The target is the 3-hydroxyacyl-[acyl-carrier-protein] dehydratase FabZ from Alkalilimnicola ehrlichii: MNASTETSIALPDINDIMRNLPHRYPMLLIDRVVAFSKRERLVGIKNVTINEPYFAGHFPQKPVMPGVLILESMAQACGMLAFKSEQEELGGNHIIYLVAIDKARFKRPVEPGDQLRLEASLKRVMRGLWMFQAQAWVGDALAAEAEIRCTVKEA

The starting design is a 78-residue minibinder: GDEAKVEHAIAWARLFNQHGFFGRPPRSIRLAGASIDDDEIVVKLIVTVADSGDEFDVTFVFDKATMNVKSIRIEPRR

Predicted complex (target, then binder):
Amino acid sequence: MNASTETSIALPDINDIMRNLPHRYPMLLIDRVVAFSKRERLVGIKNVTINEPYFAGHFPQKPVMPGVLILESMAQACGMLAFKSEQEELGGNHIIYLVAIDKARFKRPVEPGDQLRLEASLKRVMRGLWMFQAQAWVGDALAAEAEIRCTVKEA
Amino acid sequence: GDEAKVEHAIAWARLFNQHGFFGRPPRSIRLAGASIDDDEIVVKLIVTVADSGDEFDVTFVFDKATMNVKSIRIEPRR
Repeated sequence: MNASTETSIALPDINDIMRNLPHRYPMLLIDRVVAFSKRERLVGIKNVTINEPYFAGHFPQKPVMPGVLILESMAQACGMLAFKSEQEELGGNHIIYLVAIDKARFKRPVEPGDQLRLEASLKRVMRGLWMFQAQAWVGDALAAEAEIRCTVKEA
Repeated sequence: GDEAKVEHAIAWARLFNQHGFFGRPPRSIRLAGASIDDDEIVVKLIVTVADSGDEFDVTFVFDKATMNVKSIRIEPRR
């Protein structure tokens, strides 16, 4: 079940996500957008399954999603917020890339069977530098949070 | 010990970059350095992306006690 029932038809599906983000298997780590407010906030979902390739090595006895990949999932939600917010104004060639992740904190492990709710909030945009507060939740439990900075440039 | 923790941090830093920045696959990932003190492990990589040849200095800081990543910085080289 999606985190919101308001208008899933109007929100990006996986095909829209793939049009906006260049990431592909195994590093496309956002499955669905469930809420979006232009230049303000985006909520996405990442379903964490036992079949993800990184669980073979992390850890064979106790599968736990690596913290760096939780952060990557959060960064992709931030990227989606930026792309969708500027979709009409970024009509030419453009490149978005990660600049920094700061103040990362992890509050609980993320395991197969969990659904991450990825919450991206825009703090500021300044000459193509996009600054976000990002969080990843499992139900009501905060799993991770960080400050994320991306840059958006025309190619 | 400390050496095993450094090796673990390097492996995670490589994994994060192995599949690219915003979906840009790497051509190469080189270890530029790693250090450990009482509080932190720092891993520095040089990553070259396959499609453009652009190079980046990528710095990971891990909390030594928890082995959780605290920050990642990605800076163009040139």

The site combines a target strand around I95 to D102, a helical patch including V68, L69 and E72, and loops bearing H23, M27 and F106. An interface score from a structure prediction model underlies every effect described, so structures and outcomes alike are computed, not measured. Below, residues belong to the binder unless assigned to the target.

## Mutant 1

With F to L at position 22 and I to M at position 74, the binder's predicted hold on the target loosens. F22 touches target H23, I96, Y97, L98 and C150, whereas L22 reaches only Y97. M74 preserves the existing contacts, which suggests, without proving, that the cost lies at position 22.

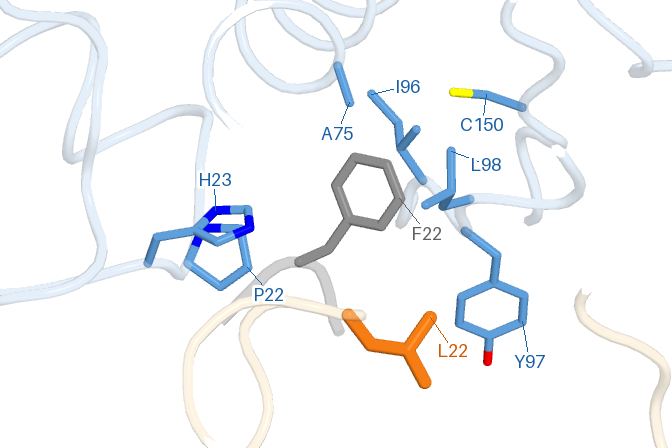
F to L at position 22, with the old side chain gray, the new one orange, and target residues including H23 and Y97 blue. Dashes in these pictures mark polar contacts in a single prediction; some don't hold up in repeat predictions, and the text doesn't count them.

## Mutant 2

By the model's reckoning, the mutant with F to Q at position 21 and V to P at position 69 binds slightly more strongly than the starting design. Q21 hydrogen-bonds to the backbone of target L98, where F21 had no stable contact. P69 retains target V68, L71 and F106 and adds G67. Either may help, and this becomes the current lead.

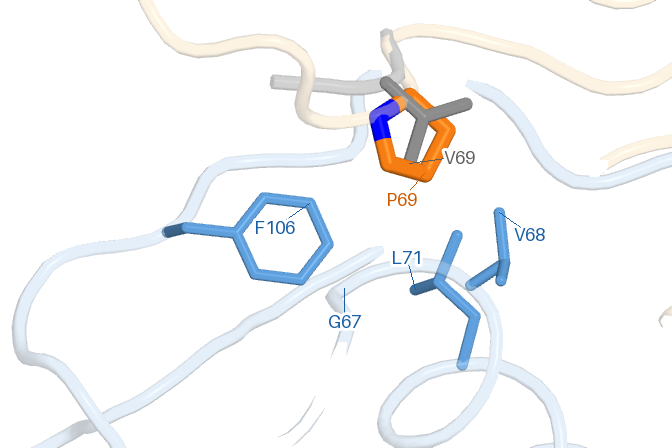
V to P at position 69, beside target G67, V68, L71 and F106.

## Mutant 3

Once F to I at position 62 and S to I at position 71 are introduced, predicted binding weakens. The smaller I62 loses contact with target V68, while position 71 still only grazes target I101 and D102. Q21 also loses its hydrogen bond.

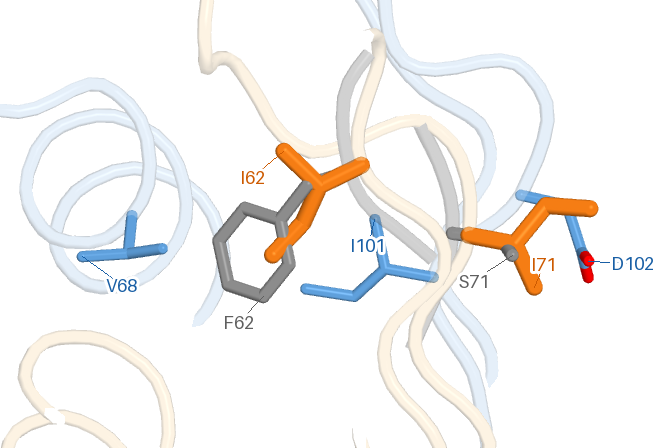
S to I at position 71 and F to I at position 62, with target V68, I101 and D102.

## Mutant 4

Following F to K at position 22, the binder is expected to bind slightly more tightly. In the current lead, F22 rests against just I96 and Y97 of the target; K22 lies against I95 and Y97, plausibly using its long hydrocarbon stem. The replacement is kept.

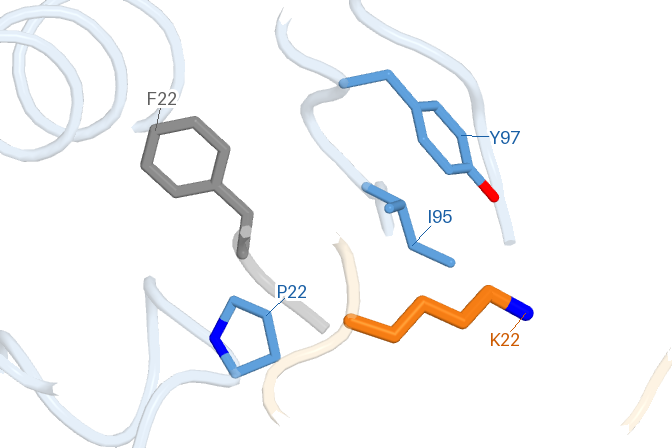
F to K at position 22 near target I95 and Y97, with the old binder laid onto the new pose.

## Mutant 5

Together, W to L at position 12, K to F at position 22 and I to V at position 74 appear to improve modelled binding slightly. The restored F22 now nestles among target L21, H23, A75, Q76, G79 and I96. L12 keeps target V68 but gives up H58 and P66, and V74 maintains the backbone pairing with target V99. The smaller side chains may let the binder settle differently, but none is tested alone. All three enter the current lead.

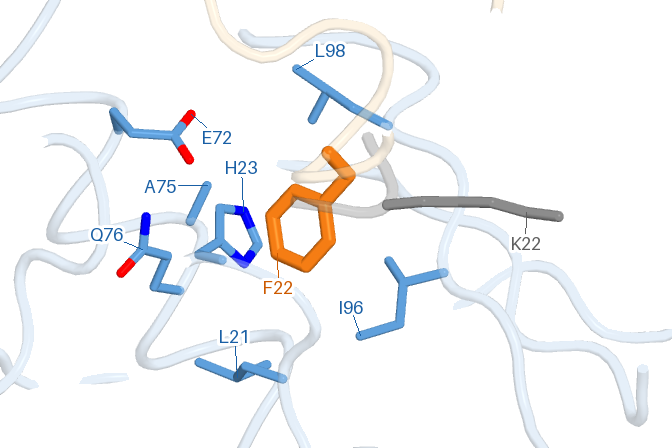
K to F at position 22 among target L21, H23, A75 and I96, with the old binder laid onto the new pose.

## Mutant 6

With H to I at position 19 and Q to W at position 21, the computed grip loosens slightly. I19 trades target P26 for L69. W21 still touches target Y97 but lacks glutamine's hydrogen bond to target L98, a possible source of the loss.

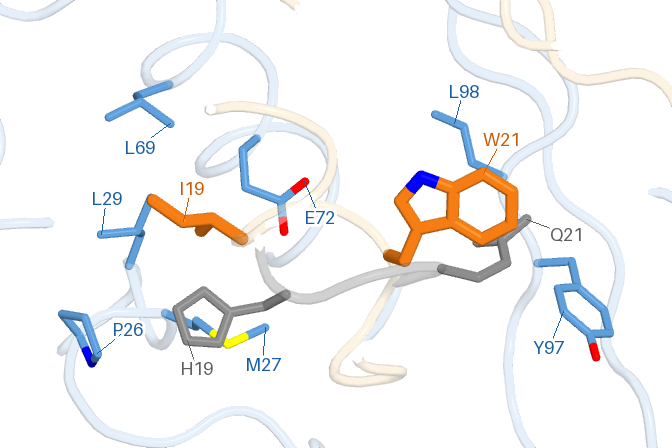
H to I at position 19 and Q to W at position 21, with target M27, L69, Y97 and L98.

## Mutant 7

The model rates the mutant with L to H at position 12, L to V at position 15 and V to I at position 74 a weaker binder than the current lead. H12 gains a hydrogen bond to target H58, and I74 keeps the same partners. However, V15 loses target P66, and Q21 loses its bond to target L98. A new hydrogen bond evidently need not offset losses elsewhere.

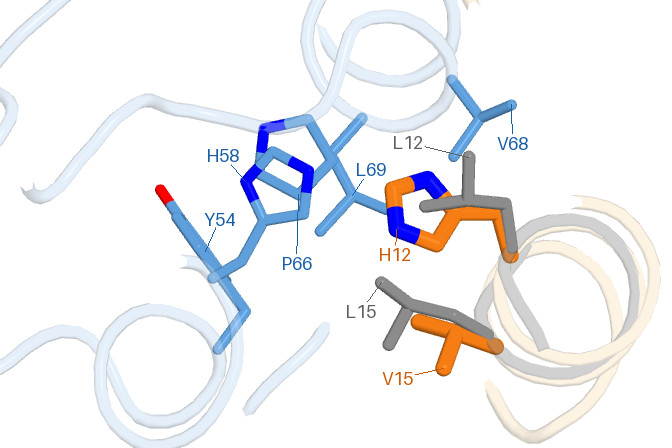
L to H at position 12 and L to V at position 15, with target H58, P66, V68 and L69.

## Mutant 8

Following H to L at position 19, F to L at position 22 and F to Y at position 62, the binder is predicted to bind far less tightly. L19 adds target L69, but L22 leaves phenylalanine's niche for target Y97 and L98, and the more polar Y62 scarcely meets target V68. L12 loses that valine too, so the damage may be cumulative.

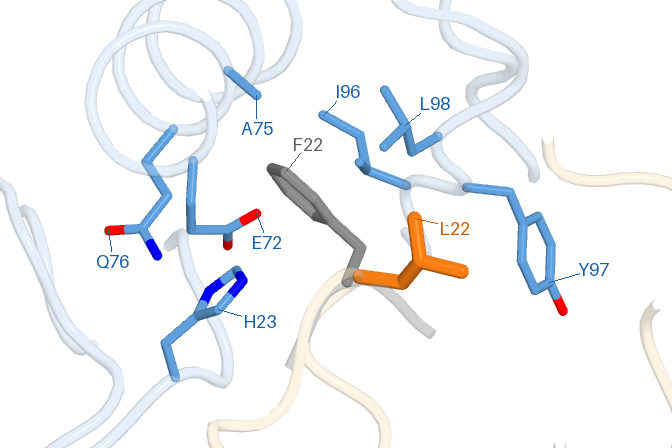
F to L at position 22, with target H23, A75, Y97 and L98.

## Mutant 9

Once S to N at position 71 and I to Q at position 72 are introduced, the design becomes a weaker binder in the model. N71 stays peripheral, and Q72 retains both backbone pairing and packing with target I101. The contacts here explain little, though a polar amide probably suits that hydrophobic neighbour less well.

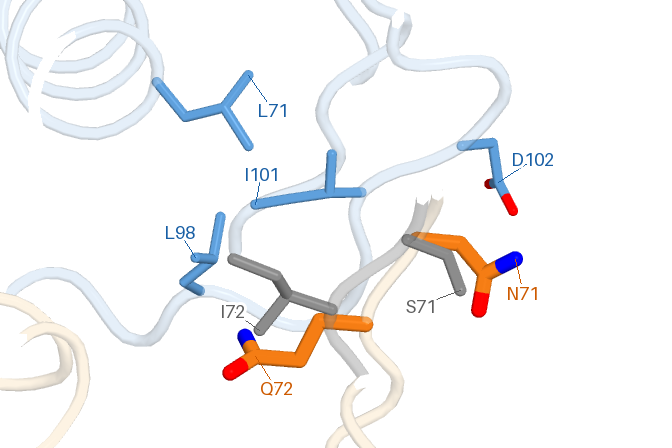
I to Q at position 72 and S to N at position 71, with target I101 and D102.

## Mutant 10

Combining F to K at position 16 with S to V at position 71 appears to impair predicted binding. K16 forms a salt bridge with target E72 but loses target L98, while V71 remains marginal. The charge pair may not repay the cost of burying a lysine in place of an aromatic ring.

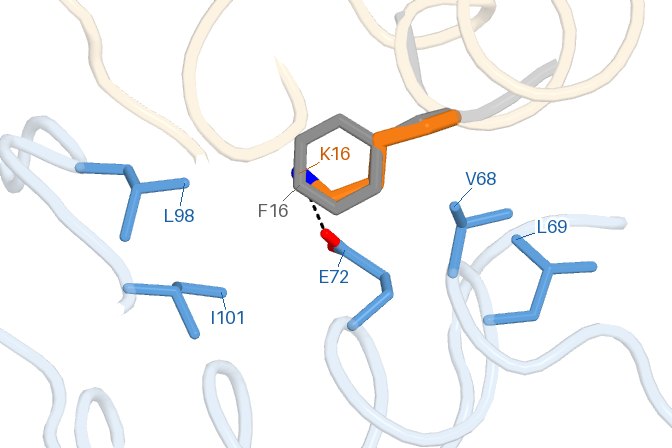
F to K at position 16, with target V68, E72 and L98.

## Mutant 11

With F to I at position 22 and F to L at position 60, the predicted hold is essentially unchanged. I22 moves to target I95 and Y97, as lysine did, and L60 only brushes target V68. Position 22 thus seems to have more than one workable placement. The current lead stays.

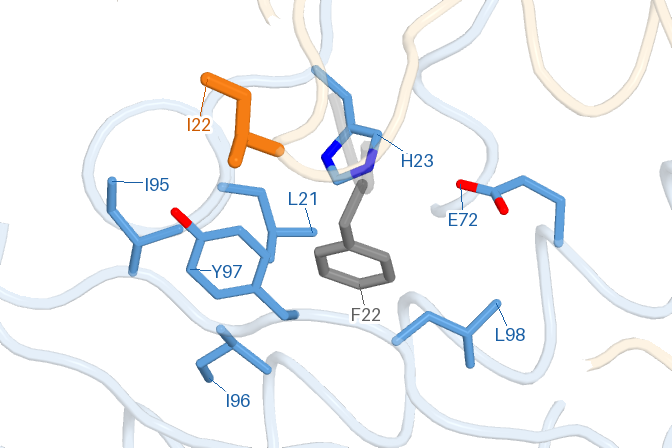
F to I at position 22, with target H23, I95, I96 and Y97.

## Mutant 12

By the model's estimate, G to Y at position 23 with R to Y at position 24 gives a weaker binder. G23's backbone hydrogen bond to target H23 disappears, as does R24's packing against target P22 and I95. Both rings merely skim the target, suggesting that this loop accommodates them poorly.

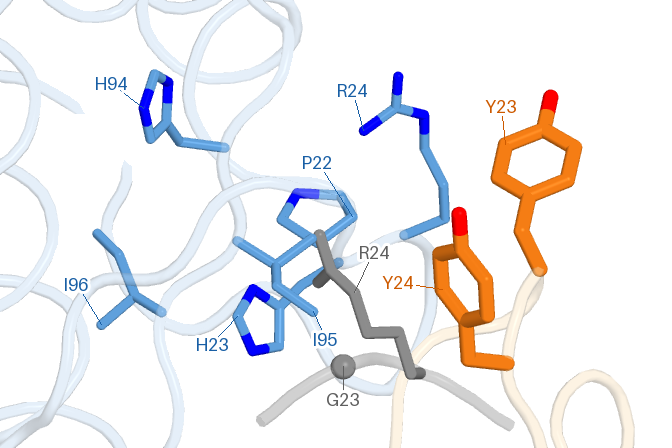
R to Y at position 24 and G to Y at position 23, with target P22, H23 and I95.

## Mutant 13

Once N to K at position 68 and P to I at position 69 are introduced, computed binding weakens. K68 still meets target F106, but I69 loses target G67. Helix contacts also shift, with L12 leaving target V68, so the effect may extend beyond this loop.

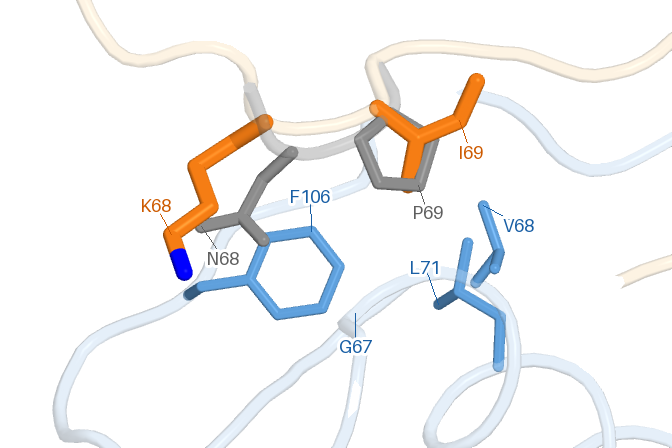
P to I at position 69 and N to K at position 68, with target G67, V68, L71 and F106.

## Mutant 14

Following P to A at position 69 and K to V at position 70, the binder is expected to bind about as tightly as the current lead. V70 preserves the hydrogen bonds to target K103 and A104, which need only its backbone. A69 makes much lighter contact than proline, and the contacts do not explain why this is tolerated. Neither replacement is kept.

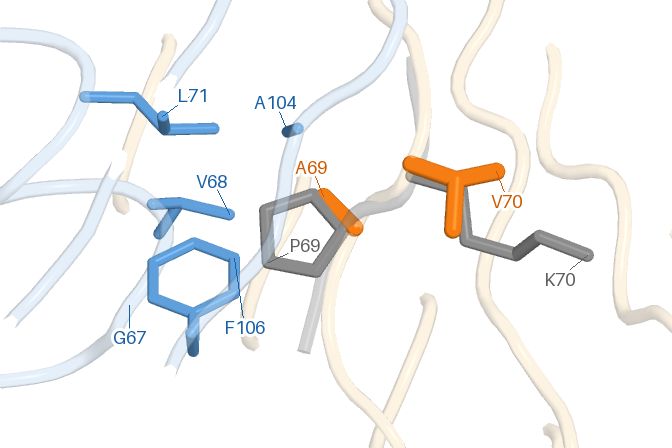
P to A at position 69 and K to V at position 70, with target V68, L71, A104 and F106.

## Mutant 15

Pairing V to L at position 49 with D to E at position 54 appears to improve predicted binding slightly. D54 hardly reaches target Y97, whereas the longer E54 packs against it and forms a hydrogen bond. R24 now bonds to that tyrosine too. L49 has no stable target contact, making E54 the likelier contributor. Both are kept.

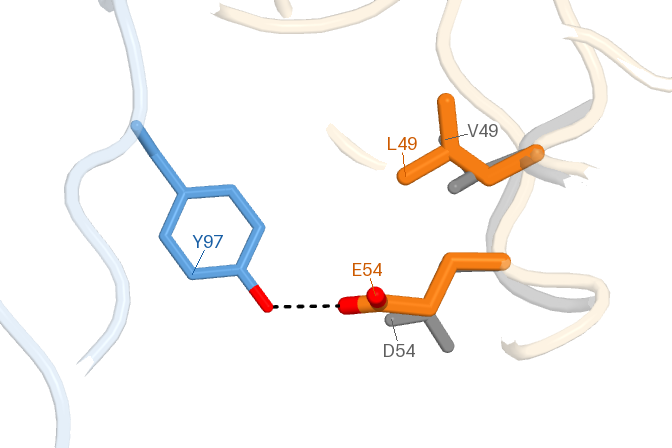
D to E at position 54 and V to L at position 49, with target Y97.

## What the target favors

Mutant 15 is the best design overall, with predicted binding far better than the start: GDEAKVEHAIALARLFNQHGQFGRPPRSIRLAGASIDDDEIVVKLIVTLADSGEEFDVTFVFDKATMNPKSIRVEPRR

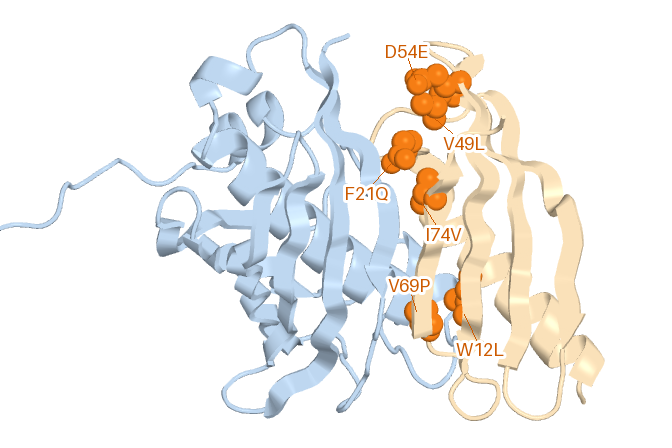
The final complex, with the target pale blue, the binder pale orange, and side chains that differ from the start as orange spheres.

Its retained replacements are L12, Q21, L49, E54, P69 and V74. The predictions favor a binder strand whose positions 70, 72 and 74 pair with the target backbone, with hydrophobic side chains at 72 and 74. They also favor nonpolar cover over target V68 and L69, supplied by L12, L15, F16, F62 and P69.

Around target Y97 and L98, the preferred design uses polar side chains long enough to hydrogen-bond, as in Q21, R24 and E54. F22 fills a niche beside target H23, although lysine and isoleucine can rest on target I95 and Y97 instead.

The predictions argue against leucine at 22, lysine at 16, glutamine at 72, paired tyrosines at 23 and 24, and isoleucine or tyrosine at 62. Each warning comes from combined replacements, so individual blame remains uncertain.